Ranking nanobody variants against SepF

A tryptophan projects from a helix of the cell division protein SepF from Synechococcales, offering a broad aromatic surface to a binder. Here that binder is a nanobody (VHH) of 116 residues. All structures and binding outcomes below are computer predictions from a model's assessment of the interface, not measurements.

The target sequence, which may be one domain of the protein: MFASQYSPLEIVLLKPERIEEMEQAVQWLQRHSTVVVDMALLDDSNAQRFIDFLSGAVWSLDGSIQRVSDEVIVAAPMAIRLTSGSEAETEI

The starting nanobody: QLQLVESGGGLVQAGGSLRLSCTASGSISVAGWFRQGPGKEREFVAFISWYTGVTYYADSVKGRFTISRDNAKNTLYLQMNSLKSEDTAVYYCAAAPSYYDGNRVWGKGTRVTVSS

Computed backbone of the complex, before any changes:
């Protein structure tokens, strides 16, 4: 793993108003940035399409993705491991 | 918990077609296919969202391969047309019950050999 030549700790915060902005989210991820997307301004149908599209991109890049709430998702490049604290608390 | 079983691999001549299947033992939100050719790293092939049907394909297979699913049979498919020798690989089914990455499960793989 490289010491990143891009933005090794960059987290990009997005609050898209239009579904077309999903392409921008993917571009940030391809450049090795972690992307946090607040989908509150999208209707339910477009929000679902956004997360599905971003999920496909994550799979194609061997990254990670997590839905934090109904409106917020996080997608990260391969070098970043996303961990849910709630998972740790629900076991035994 | 979630378990995946691939089938449908085999020997096929270049230009031919083959259909892979992957049956899941539990609920799925997203699924896909990966492959690993001789001496190569595993690579992404195709992705499908289970409920919306959104698909994503690697450039190398676009137009030749089609991913689909049958919700009633809880089964994922990969239709492979116009096969090339470069498509020779072990094909792996992958699926997740949620978008949280810690839940992605892999099958054991099915071998596809494309002869010239």
């Amino acid at each position: 793993m490289f010491a990143s030549q891009y933005s090794p700790l960059e987290i990009v915060l997005l609050k898209p108003e239009r579904i077309e902005e999903m392409e921008q989210a993917v571009q940030w991820l391809q450049r090795h940035s972690t992307v946090v997307v607040d989908m509150a301004l999208l209707d339910d149908s477009n929000a679902q399409r956004f997360i599905d599209f971003l999920s496909g991109a994550v799979w194609s890049l061997d990254g990670s993705i997590q839905r934090v709430s109904d409106e917020v998702i996080v997608a990260a490049p391969m070098a970043i491991r996303l961990t849910s604290g709630s998972e740790a608390e629900t076991e035994i | 918990q979630l378990q995946l079983v691939e089938s449908g691999g085999g020997l096929v001549q270049a230009g031919g077609s083959l259909r892979l299947s992957c049956t899941a033992s539990g609920s799925i939100s997203v699924a896909g296919w990966f492959r690993q050719g001789p001496g190569k790293e595993r690579e992404f092939v195709a992705f499908i969202s289970w409920y919306t049907g959104v698909t994503y394909y690697a450039d190398s297979v676009k137009g030749r391969f089609t991913i689909s699913r049958d919700n009633a049979k809880n089964t994922l498919y990969l239709q492979m047309n116009s096969l090339k020798s470069e498509d020779t690989a072990v094909y792996y089914c992958a699926a997740a019950p949620s978008y949280y990455d810690g839940n992605r499960v892999w099958g054991k793989g099915t071998r596809v050999t494309v002869s010239s």

Numbering runs sequentially along each chain, not by an antibody scheme. The tryptophan is target Trp59, surrounded at the start by binder Val30, Phe34, Phe44, Phe47, Ala94 and Arg104. Two helical turns away, target Asp52 takes hydrogen bonds from binder Ser49, Thr52 and Tyr99. Binder Tyr56 lies along the same helix, while binder Tyr100 reaches Gln66 on a target strand. Each variant is compared with the baseline, the best design so far, and only changes that rank higher are carried forward.

The first variant combines p.Ser49Glu, p.Ala96Ser and p.Asp101Arg, and scores far below the baseline. No reliable arrangement of the complex emerges. In the baseline, binder Ser49 hydrogen bonds to target Asp52, whereas binder Ala96 and Asp101 only graze target Trp59 and Ile65, respectively. Glutamate would replace a hydrogen bond donor with a negative charge beside another negative charge. That is a plausible cause, although the three changes cannot be separated.

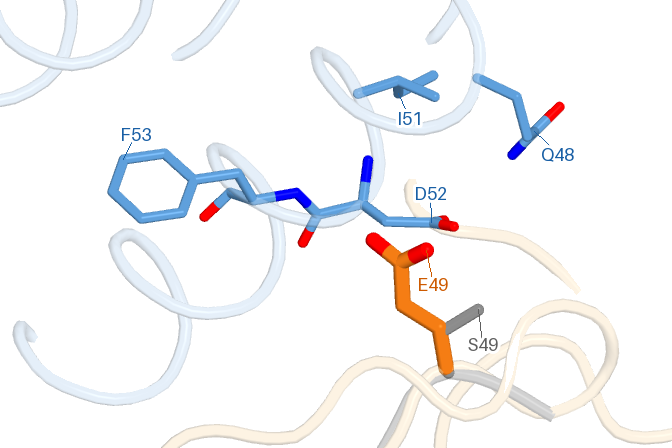
The p.Ser49Glu change laid onto the baseline pose, with the old side chain gray, the new one orange, and target Gln48, Ile51, Asp52 and Phe53 blue. The close-ups each come from a single predicted structure, whose polar contacts are dashed; the text follows the consensus of the predictions, so the two can differ.

On its own, p.Ala94Phe ranks far lower. Binder Ala94 rests its methyl group against target Trp59, and with phenylalanine there the nanobody cannot be placed with confidence. Aromatic rings often pair well, but they need room. The likely reading is that the added ring takes up space the target's tryptophan requires.

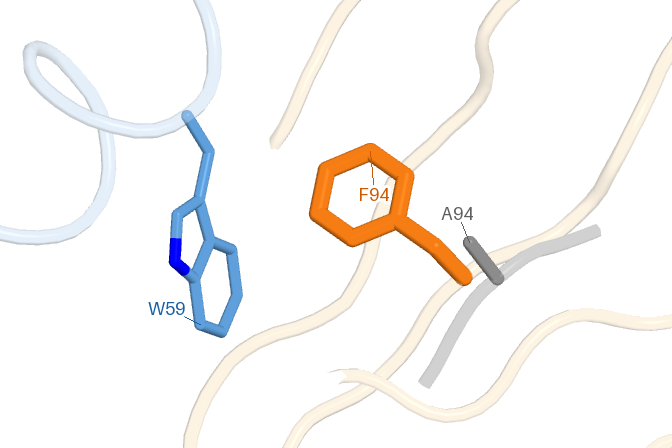
The p.Ala94Phe change beside target Trp59.

A variant carrying p.Phe47Leu, p.Val54Ile and p.Asp101Pro scores below the baseline. Binder Leu47 keeps target Gly56 and Trp59 but trades Ser55 for Ser60. Binder position 54 moves from target Asp52 to Phe53, and binder Pro101 settles against target Ile51 and Ile65. The nanobody shifts, so that its Phe44 leaves target Trp59 and Ser60, and its Ser49 bonds to the backbone of target Asp52 instead of the side chain. The new contacts apparently do not repay the disturbance along the helix, though no single change can be blamed.

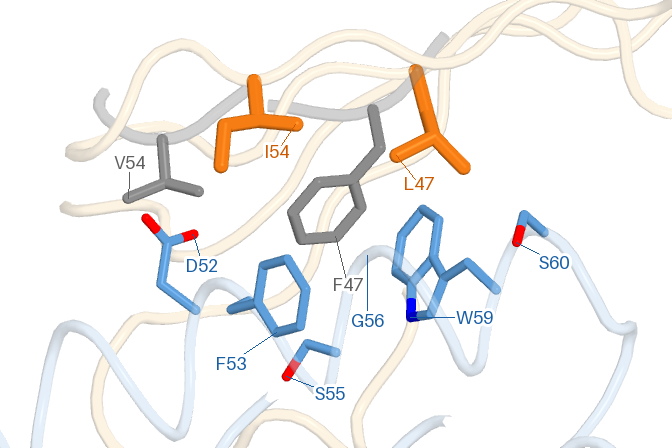
The p.Phe47Leu and p.Val54Ile changes with target Asp52, Phe53, Ser55, Gly56, Trp59 and Ser60.

With p.Asp101Ser, the design ranks higher and becomes the baseline. Binder position 101 is marginal both before and after: aspartate brushes target Ile65, and serine brushes Gln66. Elsewhere, binder Tyr56 gains a hydrogen bond to the backbone of target Phe53 and loses contact with Ser60. A small neutral residue may be easier to accommodate here than a charge, but the contacts do not clearly explain the gain.

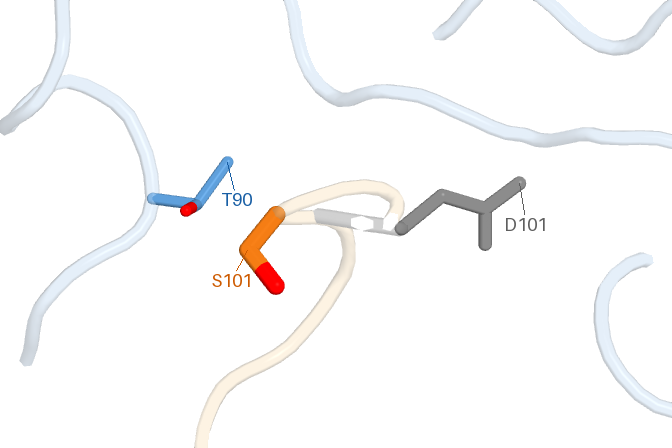
The p.Asp101Ser change near target Thr90, with the old binder laid onto the new pose.

Next, p.Tyr100Ser scores below this new baseline. Binder Tyr100 lies against Gln66 and Arg67 of the target strand, while serine finds no lasting partner. The pose moves, and binder Tyr56 loses its hydrogen bond to the target backbone. Serine is probably too short to keep this part of the loop in touch with the strand.

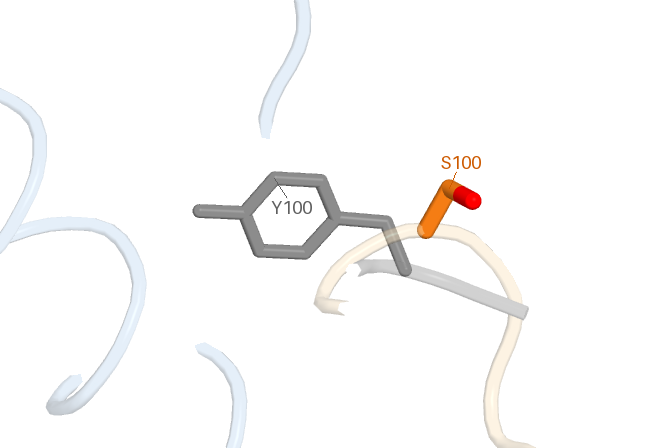
The p.Tyr100Ser change, with the old binder laid onto the new pose and no target residue near enough to draw.

Together, p.Ser49Tyr, p.Ser98His and p.Tyr100Ile rank far lower. The modelled complex is too uncertain to read, so only the old contacts offer clues. Binder Ser49 bonds to target Asp52, binder Ser98 skims target Ile92, and binder Tyr100 meets the target strand. Tyrosine at position 49 keeps a hydroxyl but carries it much farther out, which could crowd the helix. Either of the other changes may also contribute.

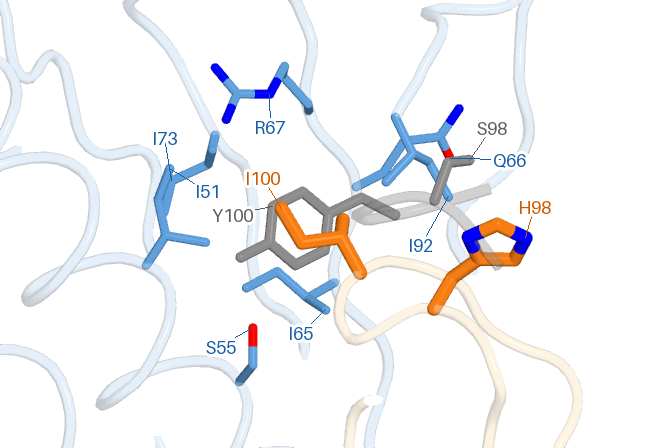
The p.Tyr100Ile and p.Ser98His changes with target Ile51, Ser55, Ile65, Gln66, Arg67, Ile73 and Ile92.

The combination of p.Val30Met, p.Ser49Lys and p.Ser98Tyr scores far below the baseline, again without a dependable pose. Lysine might seem a natural partner for target Asp52, but complementary charge helps only if the side chain fits. Methionine also lengthens a binder residue that already touches target Trp59. Every variant that enlarges binder Ser49 fares badly, which suggests tight space, although none tests that position alone.

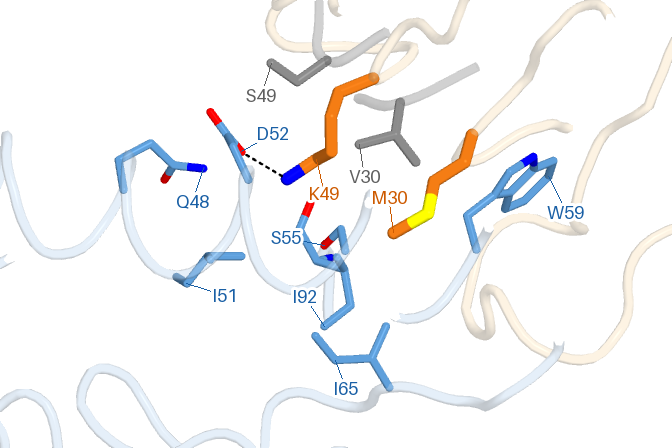
The p.Ser49Lys and p.Val30Met changes with target Gln48, Ile51, Asp52, Ser55, Trp59, Ile65 and Ile92.

The single change p.Tyr100Arg ranks far lower. Binder Arg100 leaves target Gln66 and Arg67 and makes only a glancing contact with Glu91. The nanobody repositions, gaining some helix contacts but losing others, including binder Phe44 with target Trp59 and the hydrogen bond from binder Ser49 to target Asp52. Repulsion between the new arginine and target Arg67 is a reasonable inference.

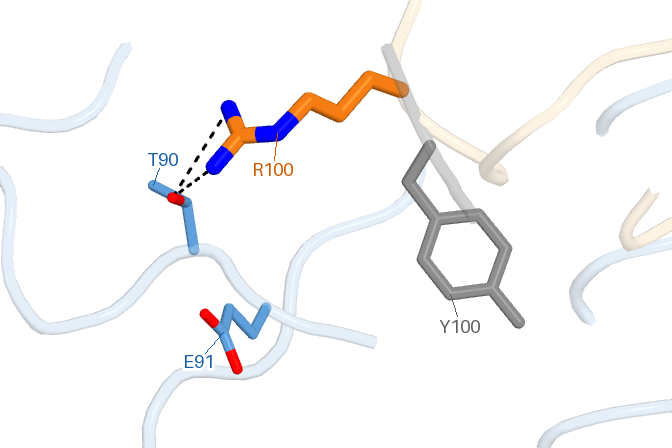
The p.Tyr100Arg change near target Thr90 and Glu91, with the old binder laid onto the new pose.

The variant with p.Arg104Lys scores below the baseline. Like the arginine, binder Lys104 touches target Trp59, and it also bonds to that residue's backbone and forms a salt bridge with target Asp62. However, the pose shifts, separating binder Phe44 from target Trp59 and binder Phe47 from target Ser55. Attractive local contacts seem here to come at the expense of aromatic packing elsewhere.

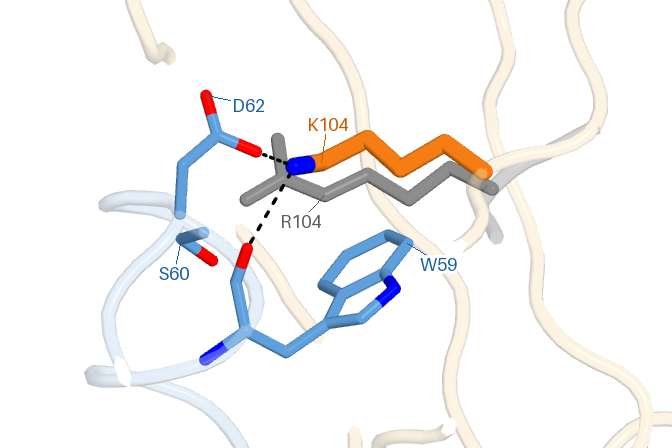
The p.Arg104Lys change with target Trp59, Ser60 and Asp62, the old binder laid onto the new pose.

Introducing p.Tyr56Leu gives a design that ranks lower. Binder Tyr56 covers target Phe53, Gly56 and Ala57 and bonds to the backbone of Phe53, whereas leucine retains only Gly56. Glycine and alanine leave a shallow patch on a helix, and leucine probably lacks the reach to span it, as well as any polar group for bonding.

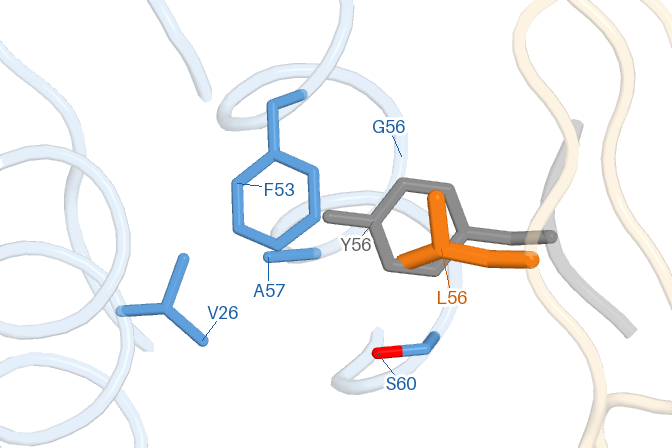
The p.Tyr56Leu change with target Val26, Phe53, Gly56, Ala57 and Ser60.

The p.Tyr99Ile variant scores above the baseline and replaces it, keeping binder Ser101. Binder Ile99 stays against target Ile51 but gives up the tyrosine's hydrogen bond to target Asp52. Binder Val54 gains target Arg49 and Phe53, while binder Tyr56 regains target Ser60 and loses its backbone bond. Hydrophobic contact thus appears to matter more than hydrogen bonding at position 99, and the adjustments along the helix may help too.

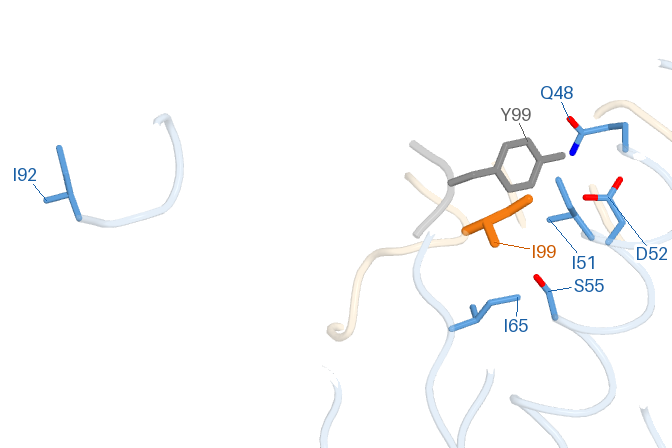
The p.Tyr99Ile change with target Gln48, Ile51, Asp52, Ser55, Ile65 and Ile92.

On that background, p.Ser98Asp ranks far lower. Neither residue at binder position 98 touches the target consistently, so direct contacts do not explain the result. At a distance, binder Phe44 loses target Trp59, binder Ser49 loses its bond to target Asp52, and binder Phe47 exchanges target Ser55 for Phe53 and Ala57. The charge may act indirectly, perhaps by altering the shape of the loop.

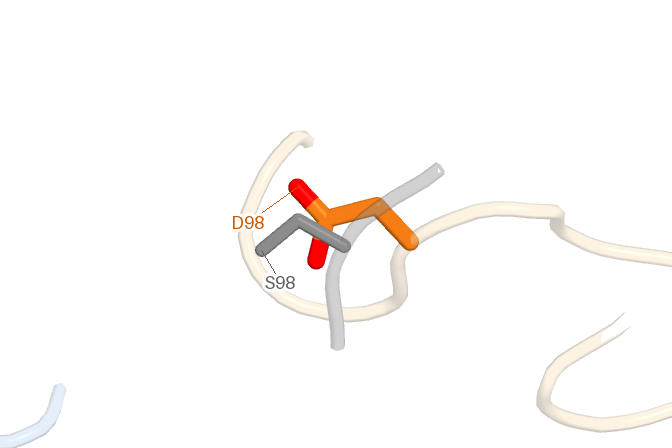
The p.Ser98Asp change, with no target residue near enough to draw.

With p.Ile99Trp, the design scores far below the baseline. Binder Trp99 keeps target Ile51 and extends to Ile65 and Arg67. Its neighbour Tyr100, however, loses both its contact with target Gln66 and the hydrogen bond it makes to target Arg67 in this baseline, and binder Val54 leaves target Arg49. Two large adjacent rings may be competing for the same stretch of strand.

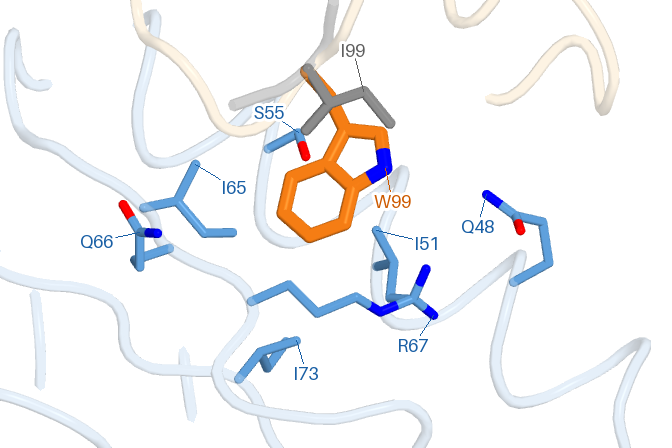
The p.Ile99Trp change with target Gln48, Ile51, Ser55, Ile65, Gln66, Arg67 and Ile73.

The change p.Tyr56Arg ranks about level with the baseline and is not kept. Binder Arg56 still lies across target Gly56 and Ala57 and now hydrogen bonds to Ser60, but it lacks the tyrosine's contacts with target Val26 and Phe53. Set beside the leucine result, this suggests that a long side chain with a polar end serves here, aromatic or not.

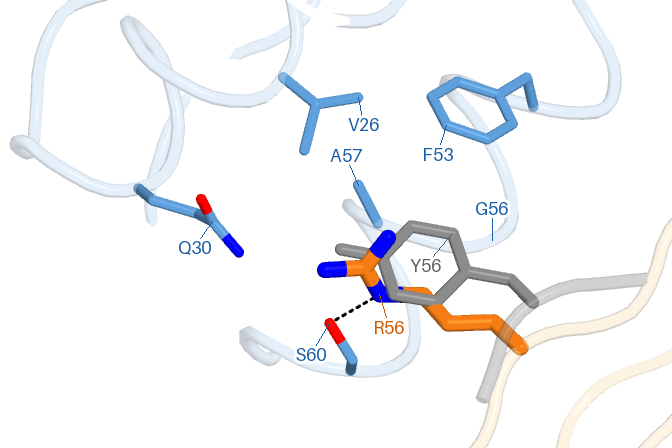
The p.Tyr56Arg change with target Val26, Gln30, Phe53, Gly56, Ala57 and Ser60.

A variant with p.Phe47Tyr scores about the same as the baseline, so phenylalanine stays. Either ring covers target Ser55, Gly56 and Trp59, and the added hydroxyl bonds to target Ser55 and the backbone of Asp52. Burying a hydroxyl costs its interactions with water, which may cancel the benefit of the new bonds.

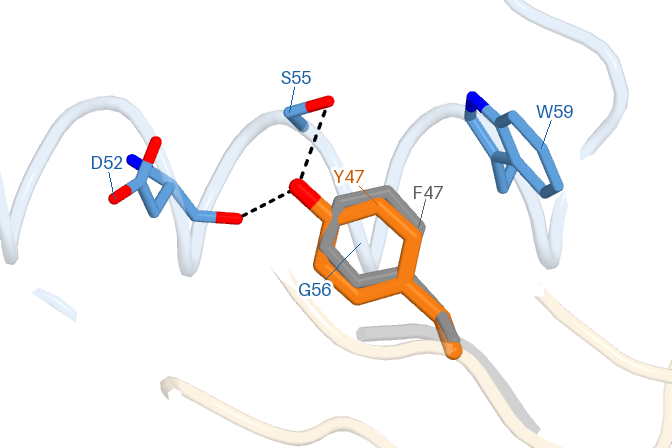
The p.Phe47Tyr change with target Asp52, Ser55, Gly56 and Trp59.

Combining p.Trp50Ile, p.Ile99Trp and p.Tyr100Glu yields a variant that ranks higher and becomes the baseline. Binder position 50 has no persistent target contact before or after. Binder Trp99 reaches beyond target Ile51 to Ile65, Gln66, Arg67 and Ile73. Binder Glu100 covers less of the strand than tyrosine, but keeps target Gln66 and bonds to the backbone of Arg67. Binder Ser101 now touches target Ser64 and pairs backbone to backbone with Ile65, while binder Arg104 loses a salt bridge to target Asp62. Since the same tryptophan ranks far lower when introduced alone, its effect depends on the accompanying changes. A slimmer neighbour at position 100 may give it room, though a contribution from position 50 cannot be excluded.

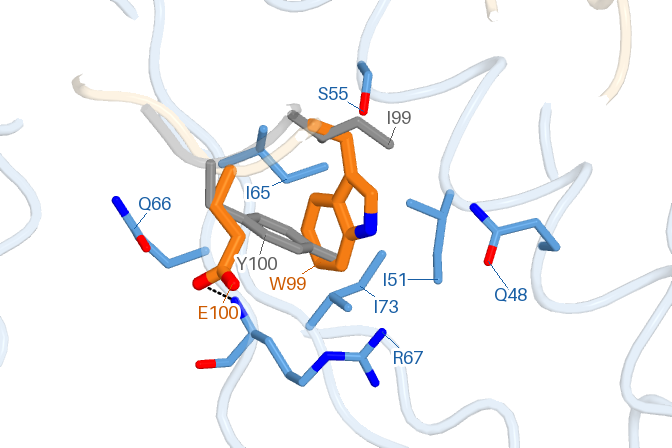
The p.Ile99Trp and p.Tyr100Glu changes with target Gln48, Ile51, Ser55, Ile65, Gln66, Arg67 and Ile73.

This is the best design of the series, ranking far higher than the start with a confidently predicted interface. Relative to the start, it carries p.Trp50Ile, p.Tyr99Trp, p.Tyr100Glu and p.Asp101Ser.

Its sequence: QLQLVESGGGLVQAGGSLRLSCTASGSISVAGWFRQGPGKEREFVAFISIYTGVTYYADSVKGRFTISRDNAKNTLYLQMNSLKSEDTAVYYCAAAPSWESGNRVWGKGTRVTVSS

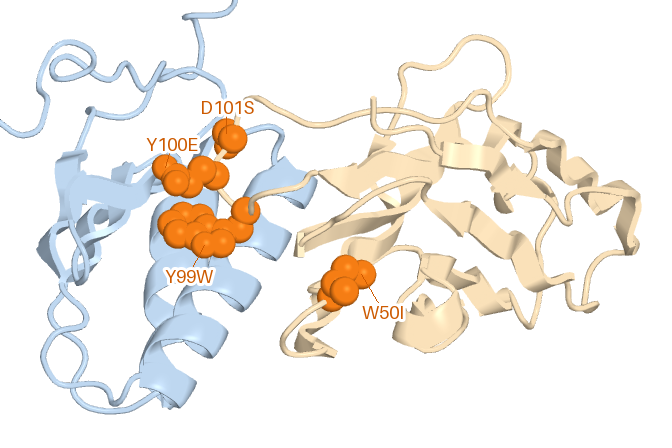
The whole final complex, with the target pale blue, the binder pale orange and the side chains that differ from the start as orange spheres.

The predictions favor a binder that holds both the target helix and the nearby strand. Around target Trp59, they favor keeping binder Val30, Phe34, Phe44 and Arg104, with a small alanine at 94 and phenylalanine or tyrosine at 47. Target Asp52 is matched by the short hydroxyl side chains of binder Ser49 and Thr52, with Val54 alongside. Binder position 56 suits tyrosine or arginine, long enough to cross target Gly56 and Ala57.

Toward the strand, the predictions favor a hydrophobic binder residue at 99 against target Ile51, a residue at 100 that reaches target Gln66 and Arg67, and serine over aspartate at 101. These binder positions are best chosen together: Ile99 goes with Tyr100, and Trp99 with Glu100 and Ile50. The predictions disfavor bulk at binder position 94 and probably at 49, leucine at 56, aspartate at 98, serine or arginine at 100, lysine at 104, and Trp99 introduced alone beside Tyr100. More generally, they disfavor new contacts that come at the cost of the packing around target Trp59 or the hydrogen bond from binder Ser49 to target Asp52.